# Fitting a minibinder to a DUF6197 family protein

The surface this binder covers is a patch of helix and neighbouring loops, where aromatic and aliphatic side chains lie among charged ones. It belongs to a DUF6197 family protein from Rhizobium ruizarguesonis, and the 63-residue minibinder faces it with a four-stranded sheet.

Target sequence: MNPIRILHVLTQAQELIRDPEHWAKEAYYATACGKIATINTATCFCMAGAVRKVMGTGEDPLPALRILRSLLPNGTHDNTEGPILVWNDFPERTHDEVMELFDKAKELARANAA

Starting binder: MVEVKVYVYEGRVVFELEVEEPDEESVRRMRELAKEVAEALRRRGIKFKYRVYGDNIIILVPQ

Every structure and binding outcome here comes from a prediction model, not from measurement. Each candidate makes substitutions in the reference, the best binder so far, and is compared with it.

Candidate 1. Y9H changes the binder's Tyr9, which lies on the first strand against target Pro83, Val86 and Phe90. Computed binding goes down. The model cannot place this variant with confidence, but a smaller, more polar ring plausibly covers that hydrophobic patch less well.

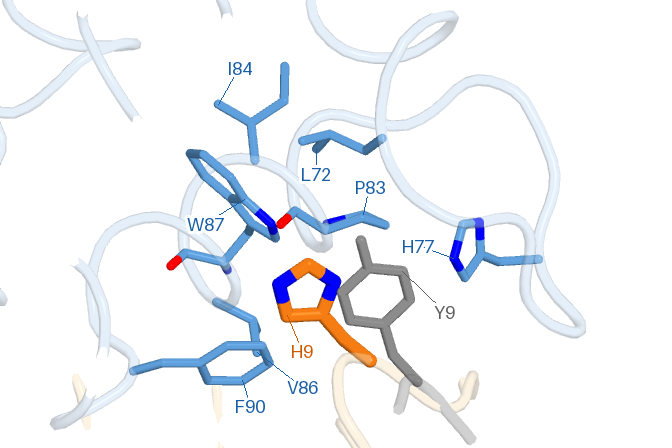
Y9H laid onto the reference pose near Pro83, Val86 and Phe90, with the old side chain gray, the new one orange and target residues blue. Throughout, dashed lines are the polar contacts of just the one model drawn; the description keeps to bonds found in a majority of the models.

Candidate 2. E24D shortens Glu24, a residue in the binder's helix with no lasting target contact. Predicted affinity is essentially unchanged, so the reference stays. Asp24 also sits clear of the target, and binder Ile58 loses its contact with target Leu85 at no apparent cost.

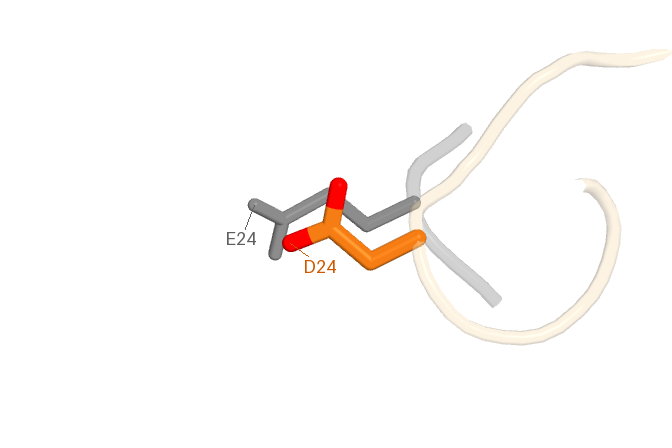
E24D, with no target residue close enough to draw.

Candidate 3. E10Y replaces the binder's Glu10, a loop residue resting on target Pro73 and Phe90. The result is a poorer predicted binder, with no reliable pose. An aromatic ring might seem a natural partner for those two, but it may be too bulky for this turn.

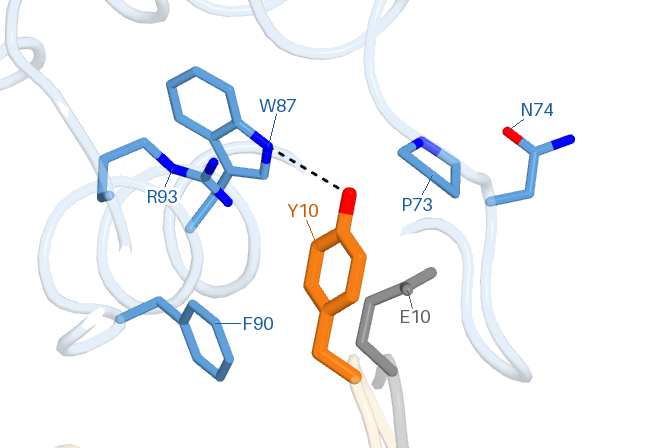
E10Y with target Pro73, Asn74, Trp87 and Phe90.

Candidate 4. Y9E puts an acid in place of the binder tyrosine that covers target Pro83, Val86 and Phe90. Predicted affinity falls, and the pose is again uncertain. Burying a charge on nonpolar surface is costly, and like histidine, glutamate probably cannot replace tyrosine's broad packing.

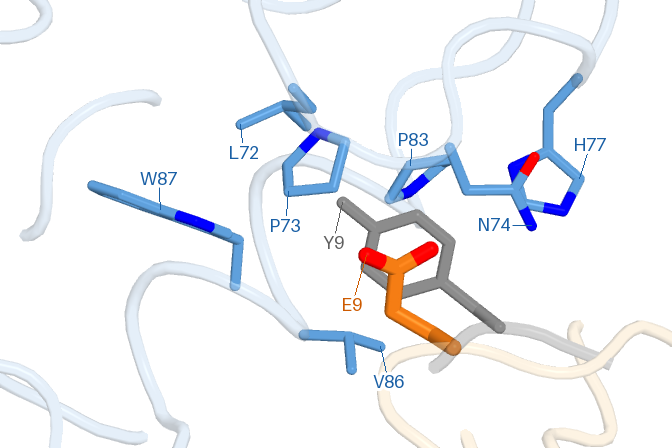
Y9E with target Pro83, Val86 and Trp87.

Candidate 5. V14F and R51E come together: binder Val14 only grazes target Val86, while Arg51 forms a salt bridge with target Glu26. The pair scores below the reference in predicted binding. No dependable pose emerges. Setting an acid opposite Glu26 is a likely problem, though the added bulk at 14 could also contribute.

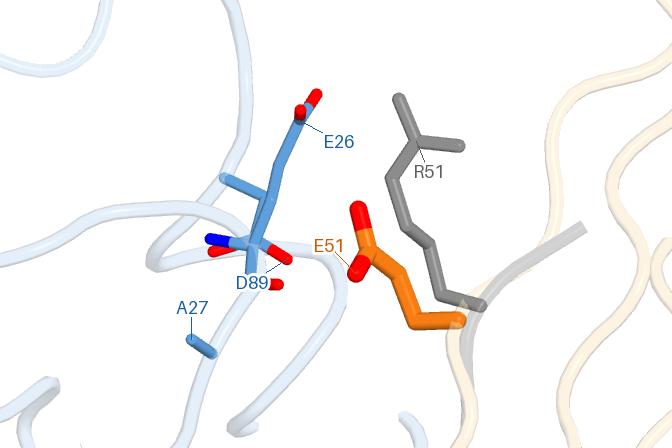
R51E laid onto the reference pose, beside target Glu26, Ala27 and Asp89.

Candidate 6. K5Y and N56K alter two binder residues at the fringe of contact, Lys5 near target Thr80 and Asn56 near target Tyr28 and Glu81. Computed binding goes up, and this becomes the reference. Tyr5 packs against target Asn79, and Lys56 forms a salt bridge with Glu81. Binder Tyr7 and Tyr9 also reach target Asn79 and Asn74, respectively. Either substitution, or both, could explain the gain.

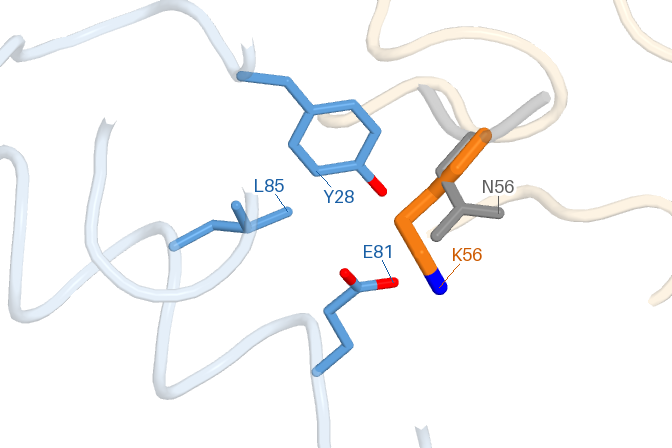
N56K with target Tyr28, Glu81 and Leu85.

Candidate 7. V19F enlarges Val19, a binder loop residue that makes no regular contact with the target. Predicted affinity drops. Phe19 stays away from the target too, so the contacts offer no explanation.

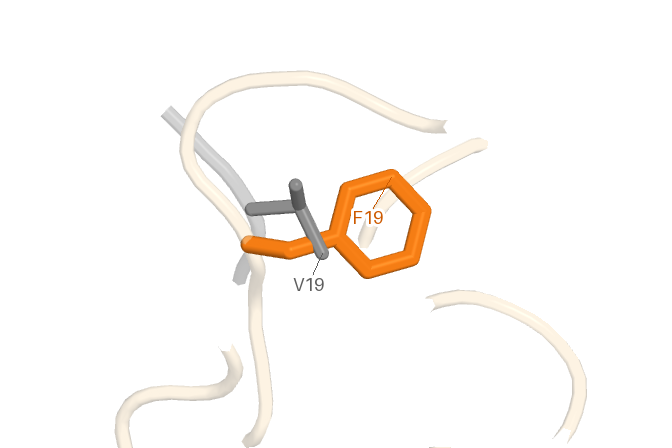
V19F, with no target residue within drawing range.

Candidate 8. R12H swaps the binder's Arg12, which leans on target Phe90 from the second strand. This is a better predicted binder, and His12 is carried forward. It touches the same phenylalanine. A compact ring may settle there more readily than a long, flexible cation, although the contacts alone do not show why.

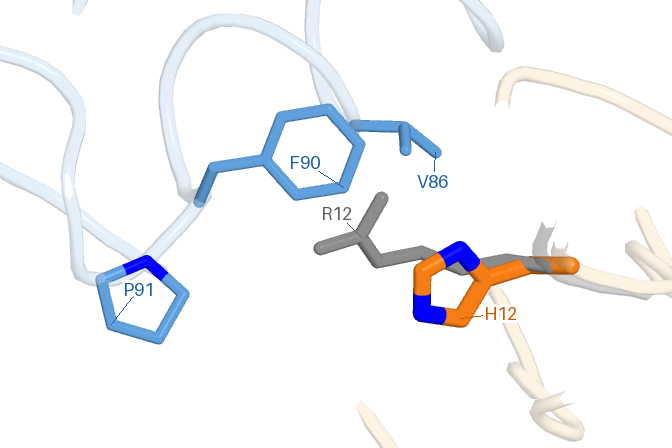
R12H with target Val86, Phe90 and Pro91.

Candidate 9. K56T removes the binder lysine that pairs with target Glu81 and also lies against Leu85. Computed binding goes down sharply. Thr56 holds no steady contact with the target. Since this substitution stands alone, it suggests that lysine's reach and positive charge matter here.

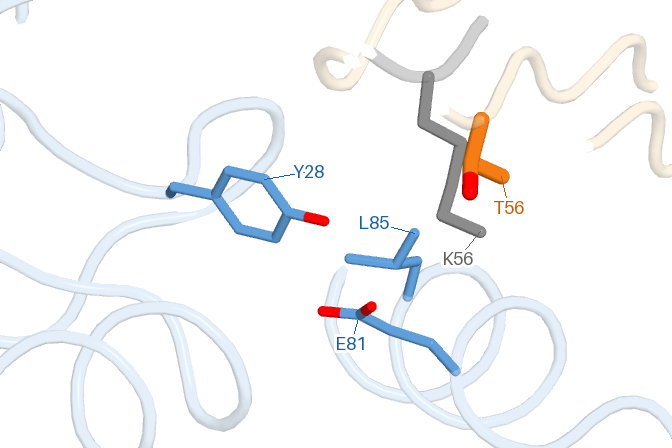
K56T with target Tyr28, Glu81 and Leu85.

Candidate 10. I57T changes the binder's Ile57, on the fourth strand and without a stable target contact. Predicted affinity falls a long way. Thr57 and binder Ile59 now touch target Leu85, but Lys56 loses Glu81 and ends up near the like-charged target Arg52. Ile57 may support the fold that holds this strand in position.

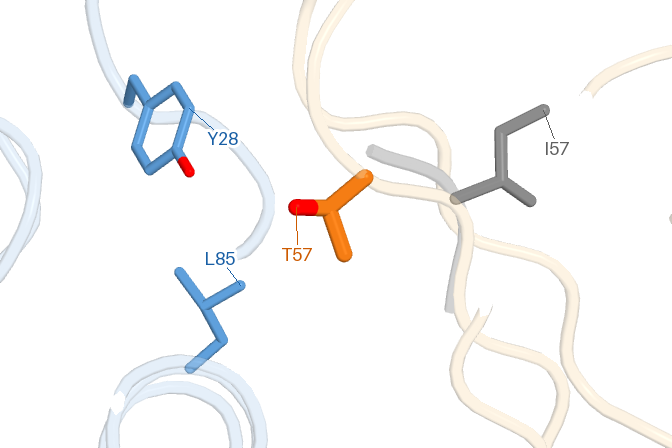
I57T with target Tyr28 and Leu85.

Candidate 11. Y5F and E10Q take the hydroxyl from binder Tyr5, which rests on target Asn79, and the charge from Glu10, which lies against target Pro73 and Phe90. The candidate scores below the reference in computed binding. Phe5 only brushes Asn79, while Gln10 keeps both contacts. The loss cannot be assigned to either change alone.

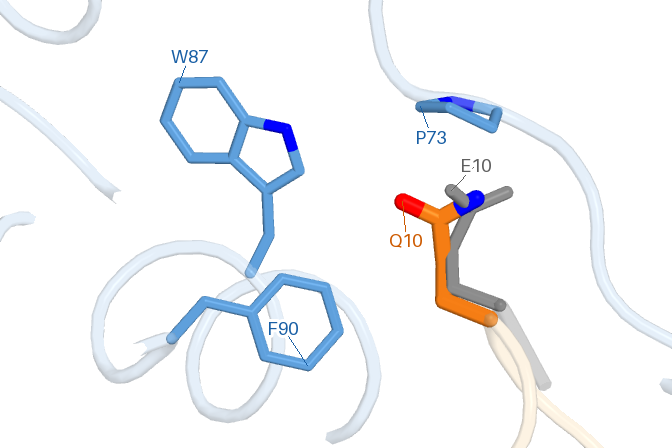
E10Q with target Pro73, Trp87 and Phe90.

Candidate 12. Y53T shrinks the binder's Tyr53, which spans target Glu26, Ala27, Tyr28 and Leu85 and hydrogen bonds to Asp89. Predicted affinity rises steeply, making this the new reference. The binder shifts, with Thr53 packing against target Tyr28 and Arg52 and hydrogen bonding to Tyr29. Binder Tyr7 trades target His77 and Asn79 for Thr80 and a hydrogen bond to the Gly82 backbone. Binder Glu10 gains a hydrogen bond to target Asn74, while Tyr5 leaves Asn79. Despite its many contacts, the large ring probably kept the sheet from a better seat.

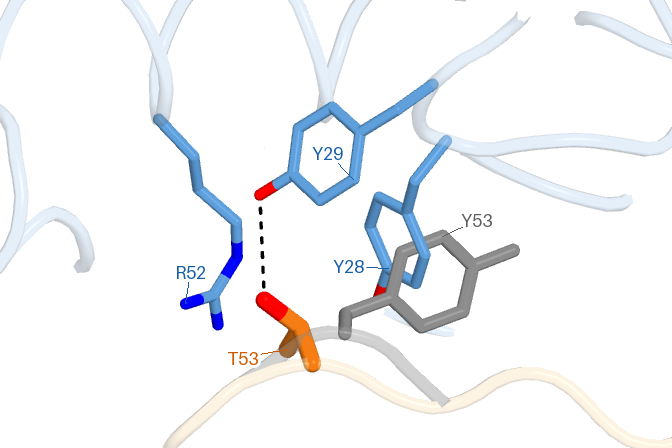
Y53T with target Tyr28, Tyr29 and Arg52, the old binder laid onto the new pose.

Candidate 13. Y9F and E16Q alter two binder residues that hydrogen bond to the target's backbone, Tyr9 at Pro73 and Glu16 at Glu81 and Gly82. The outcome is a much poorer predicted binder. Phe9 still packs but has no hydroxyl to donate, and Gln16 keeps only the Gly82 bond. Binder Tyr7 and Glu10 lose their hydrogen bonds too. These polar anchors seem to work together, though the two substitutions cannot be separated.

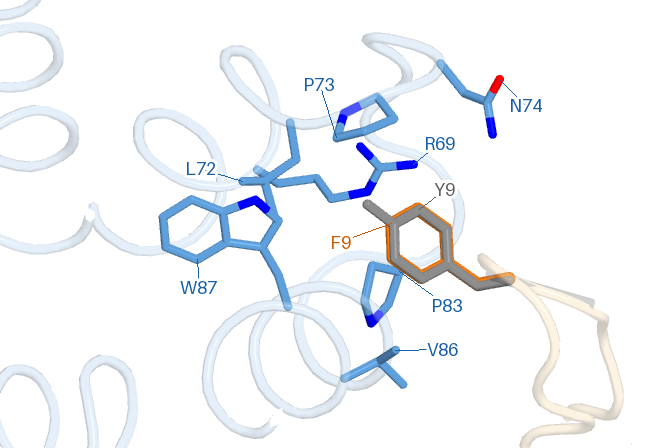
Y9F with target Pro73, Pro83 and Val86.

Candidate 14. V19F and T53Y enlarge binder Val19, which is off the interface, and Thr53, which meets target Tyr28, Tyr29 and Arg52. Computed binding goes down by a wide margin. Tyr53 regains its former contacts and the pose shifts, costing binder Tyr7 and Glu10 their hydrogen bonds. This largely reverses the rearrangement in candidate 12, pointing to Tyr53, although Phe19 may add to the loss.

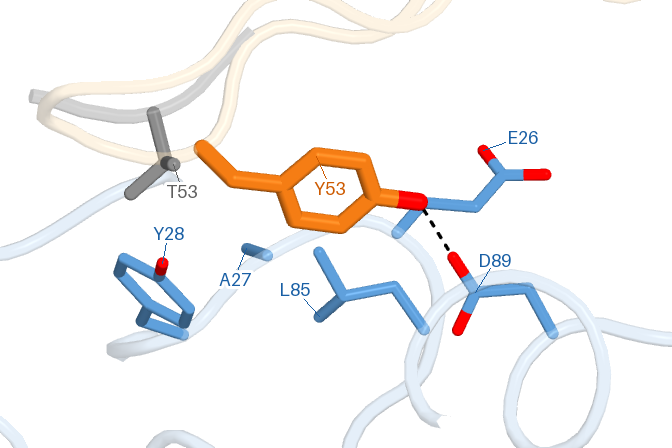
T53Y with target Glu26, Tyr28, Leu85 and Asp89, the old binder laid onto the new pose.

Candidate 15. V19F is now tried alone on the Thr53 reference, where binder Val19 still sits apart from the target. Predicted affinity falls, though less than with both substitutions. Phe19 finds no partner, and the only new contact is binder Tyr5 on target Thr80. The cost may arise within the binder's own fold.

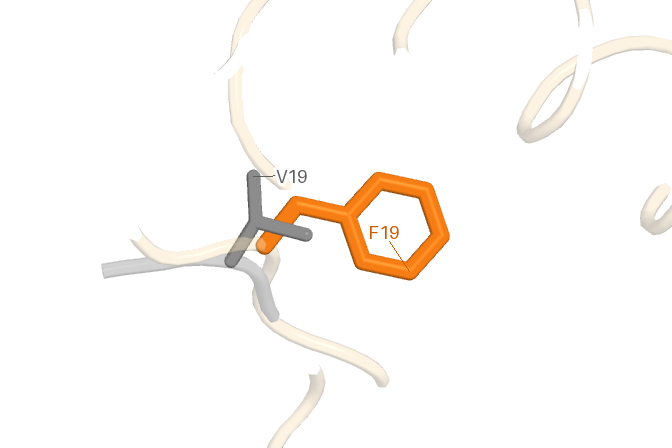
V19F, with no target residue near enough to appear.

Candidate 16. Y7N replaces the binder's Tyr7, which lies over target Thr80 and Pro83 and hydrogen bonds to the Gly82 backbone. In computed binding, it scores far below the reference. Asn7 hydrogen bonds to target Thr76 and Thr80, while binder Lys56 loses a bond to the target's Asn79 backbone and nears Arg52. The new polar contacts apparently cannot replace the ring's packing and reach.

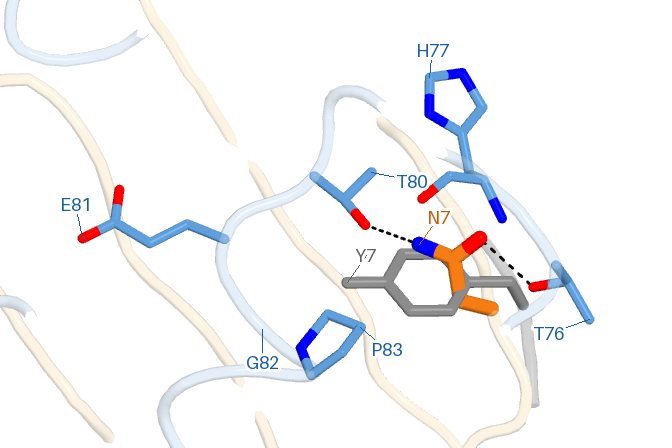
Y7N with target Thr76, Thr80, Gly82 and Pro83.

Candidate 17. R51H and D55Y each change a salt bridge partner: binder Arg51 pairs with target Glu26, also bonding to its backbone, and binder Asp55 pairs with target Arg52. Predicted affinity declines. His51 still packs against target Glu26, Tyr28 and Leu85, but Tyr55 merely skims target Thr57. Both salt bridges are gone and binder Lys56 approaches Arg52, so poorer charge matching is a likely cause, with neither substitution isolated.

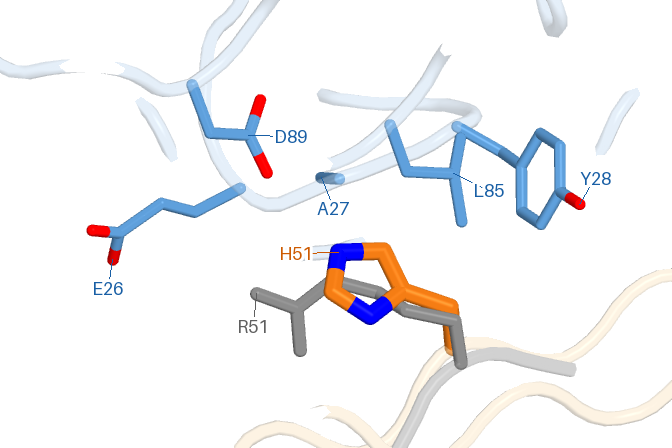
R51H with target Glu26, Ala27, Tyr28 and Leu85.

Candidate 18. I57T is tested on the Thr53 reference, in which binder Ile57 again has no persistent target contact. Computed binding goes down heavily. Thr57 hardly reaches target Glu81, the pose moves, and binder Tyr7 and Glu10 give up their hydrogen bonds. As in candidate 10, a polar residue here seems to disturb how the sheet is presented.

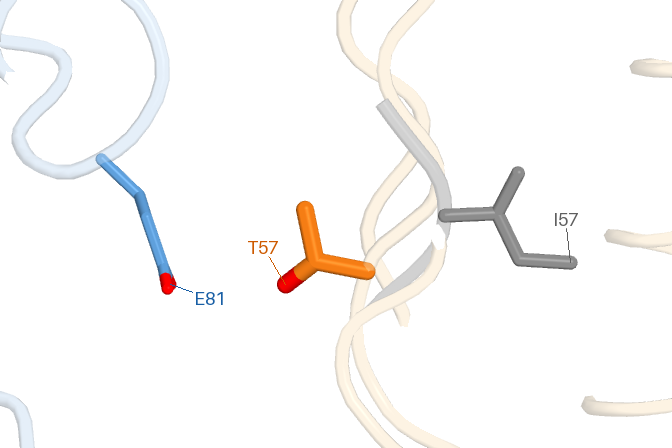
I57T beside target Glu81.

The best design is candidate 12, carrying K5Y, R12H, Y53T and N56K. It is a far better predicted binder than the starting design, and its interface is modelled with confidence.

Final binder: MVEVYVYVYEGHVVFELEVEEPDEESVRRMRELAKEVAEALRRRGIKFKYRVTGDKIIILVPQ

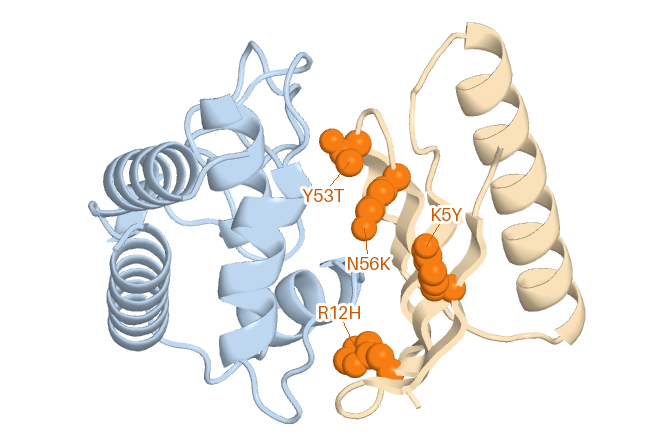
The final complex, with the target pale blue, the binder pale orange and side chains that differ from the start as orange spheres.

The predictions favor a binder that combines nonpolar packing with hydrogen bonds to this target's exposed backbone. Binder Tyr7 and Tyr9 do both, together covering target Pro83 and Val86 while bonding to Gly82 and Pro73. Binder Glu16 holds the target backbone at Glu81 and Gly82, and Glu10 bonds to target Asn74. Histidine is preferred over arginine at binder position 12, where it ends up against target Val86, and binder Ile58 covers target Leu85.

Around this core, the models favor complementary charges: binder Lys49 and Arg51 opposite target Glu26, Lys56 opposite Glu81, and Asp55 opposite Arg52. Binder position 53 does best with a small threonine beside target Tyr28 and Tyr29.

The changes to avoid, by these predictions, are tyrosine at binder positions 10 or 53, smaller polar residues at 7 or 9, and losing the lysine at 56. Binder Ile57 and Val19 are also worth keeping, even though neither makes steady contact with the target.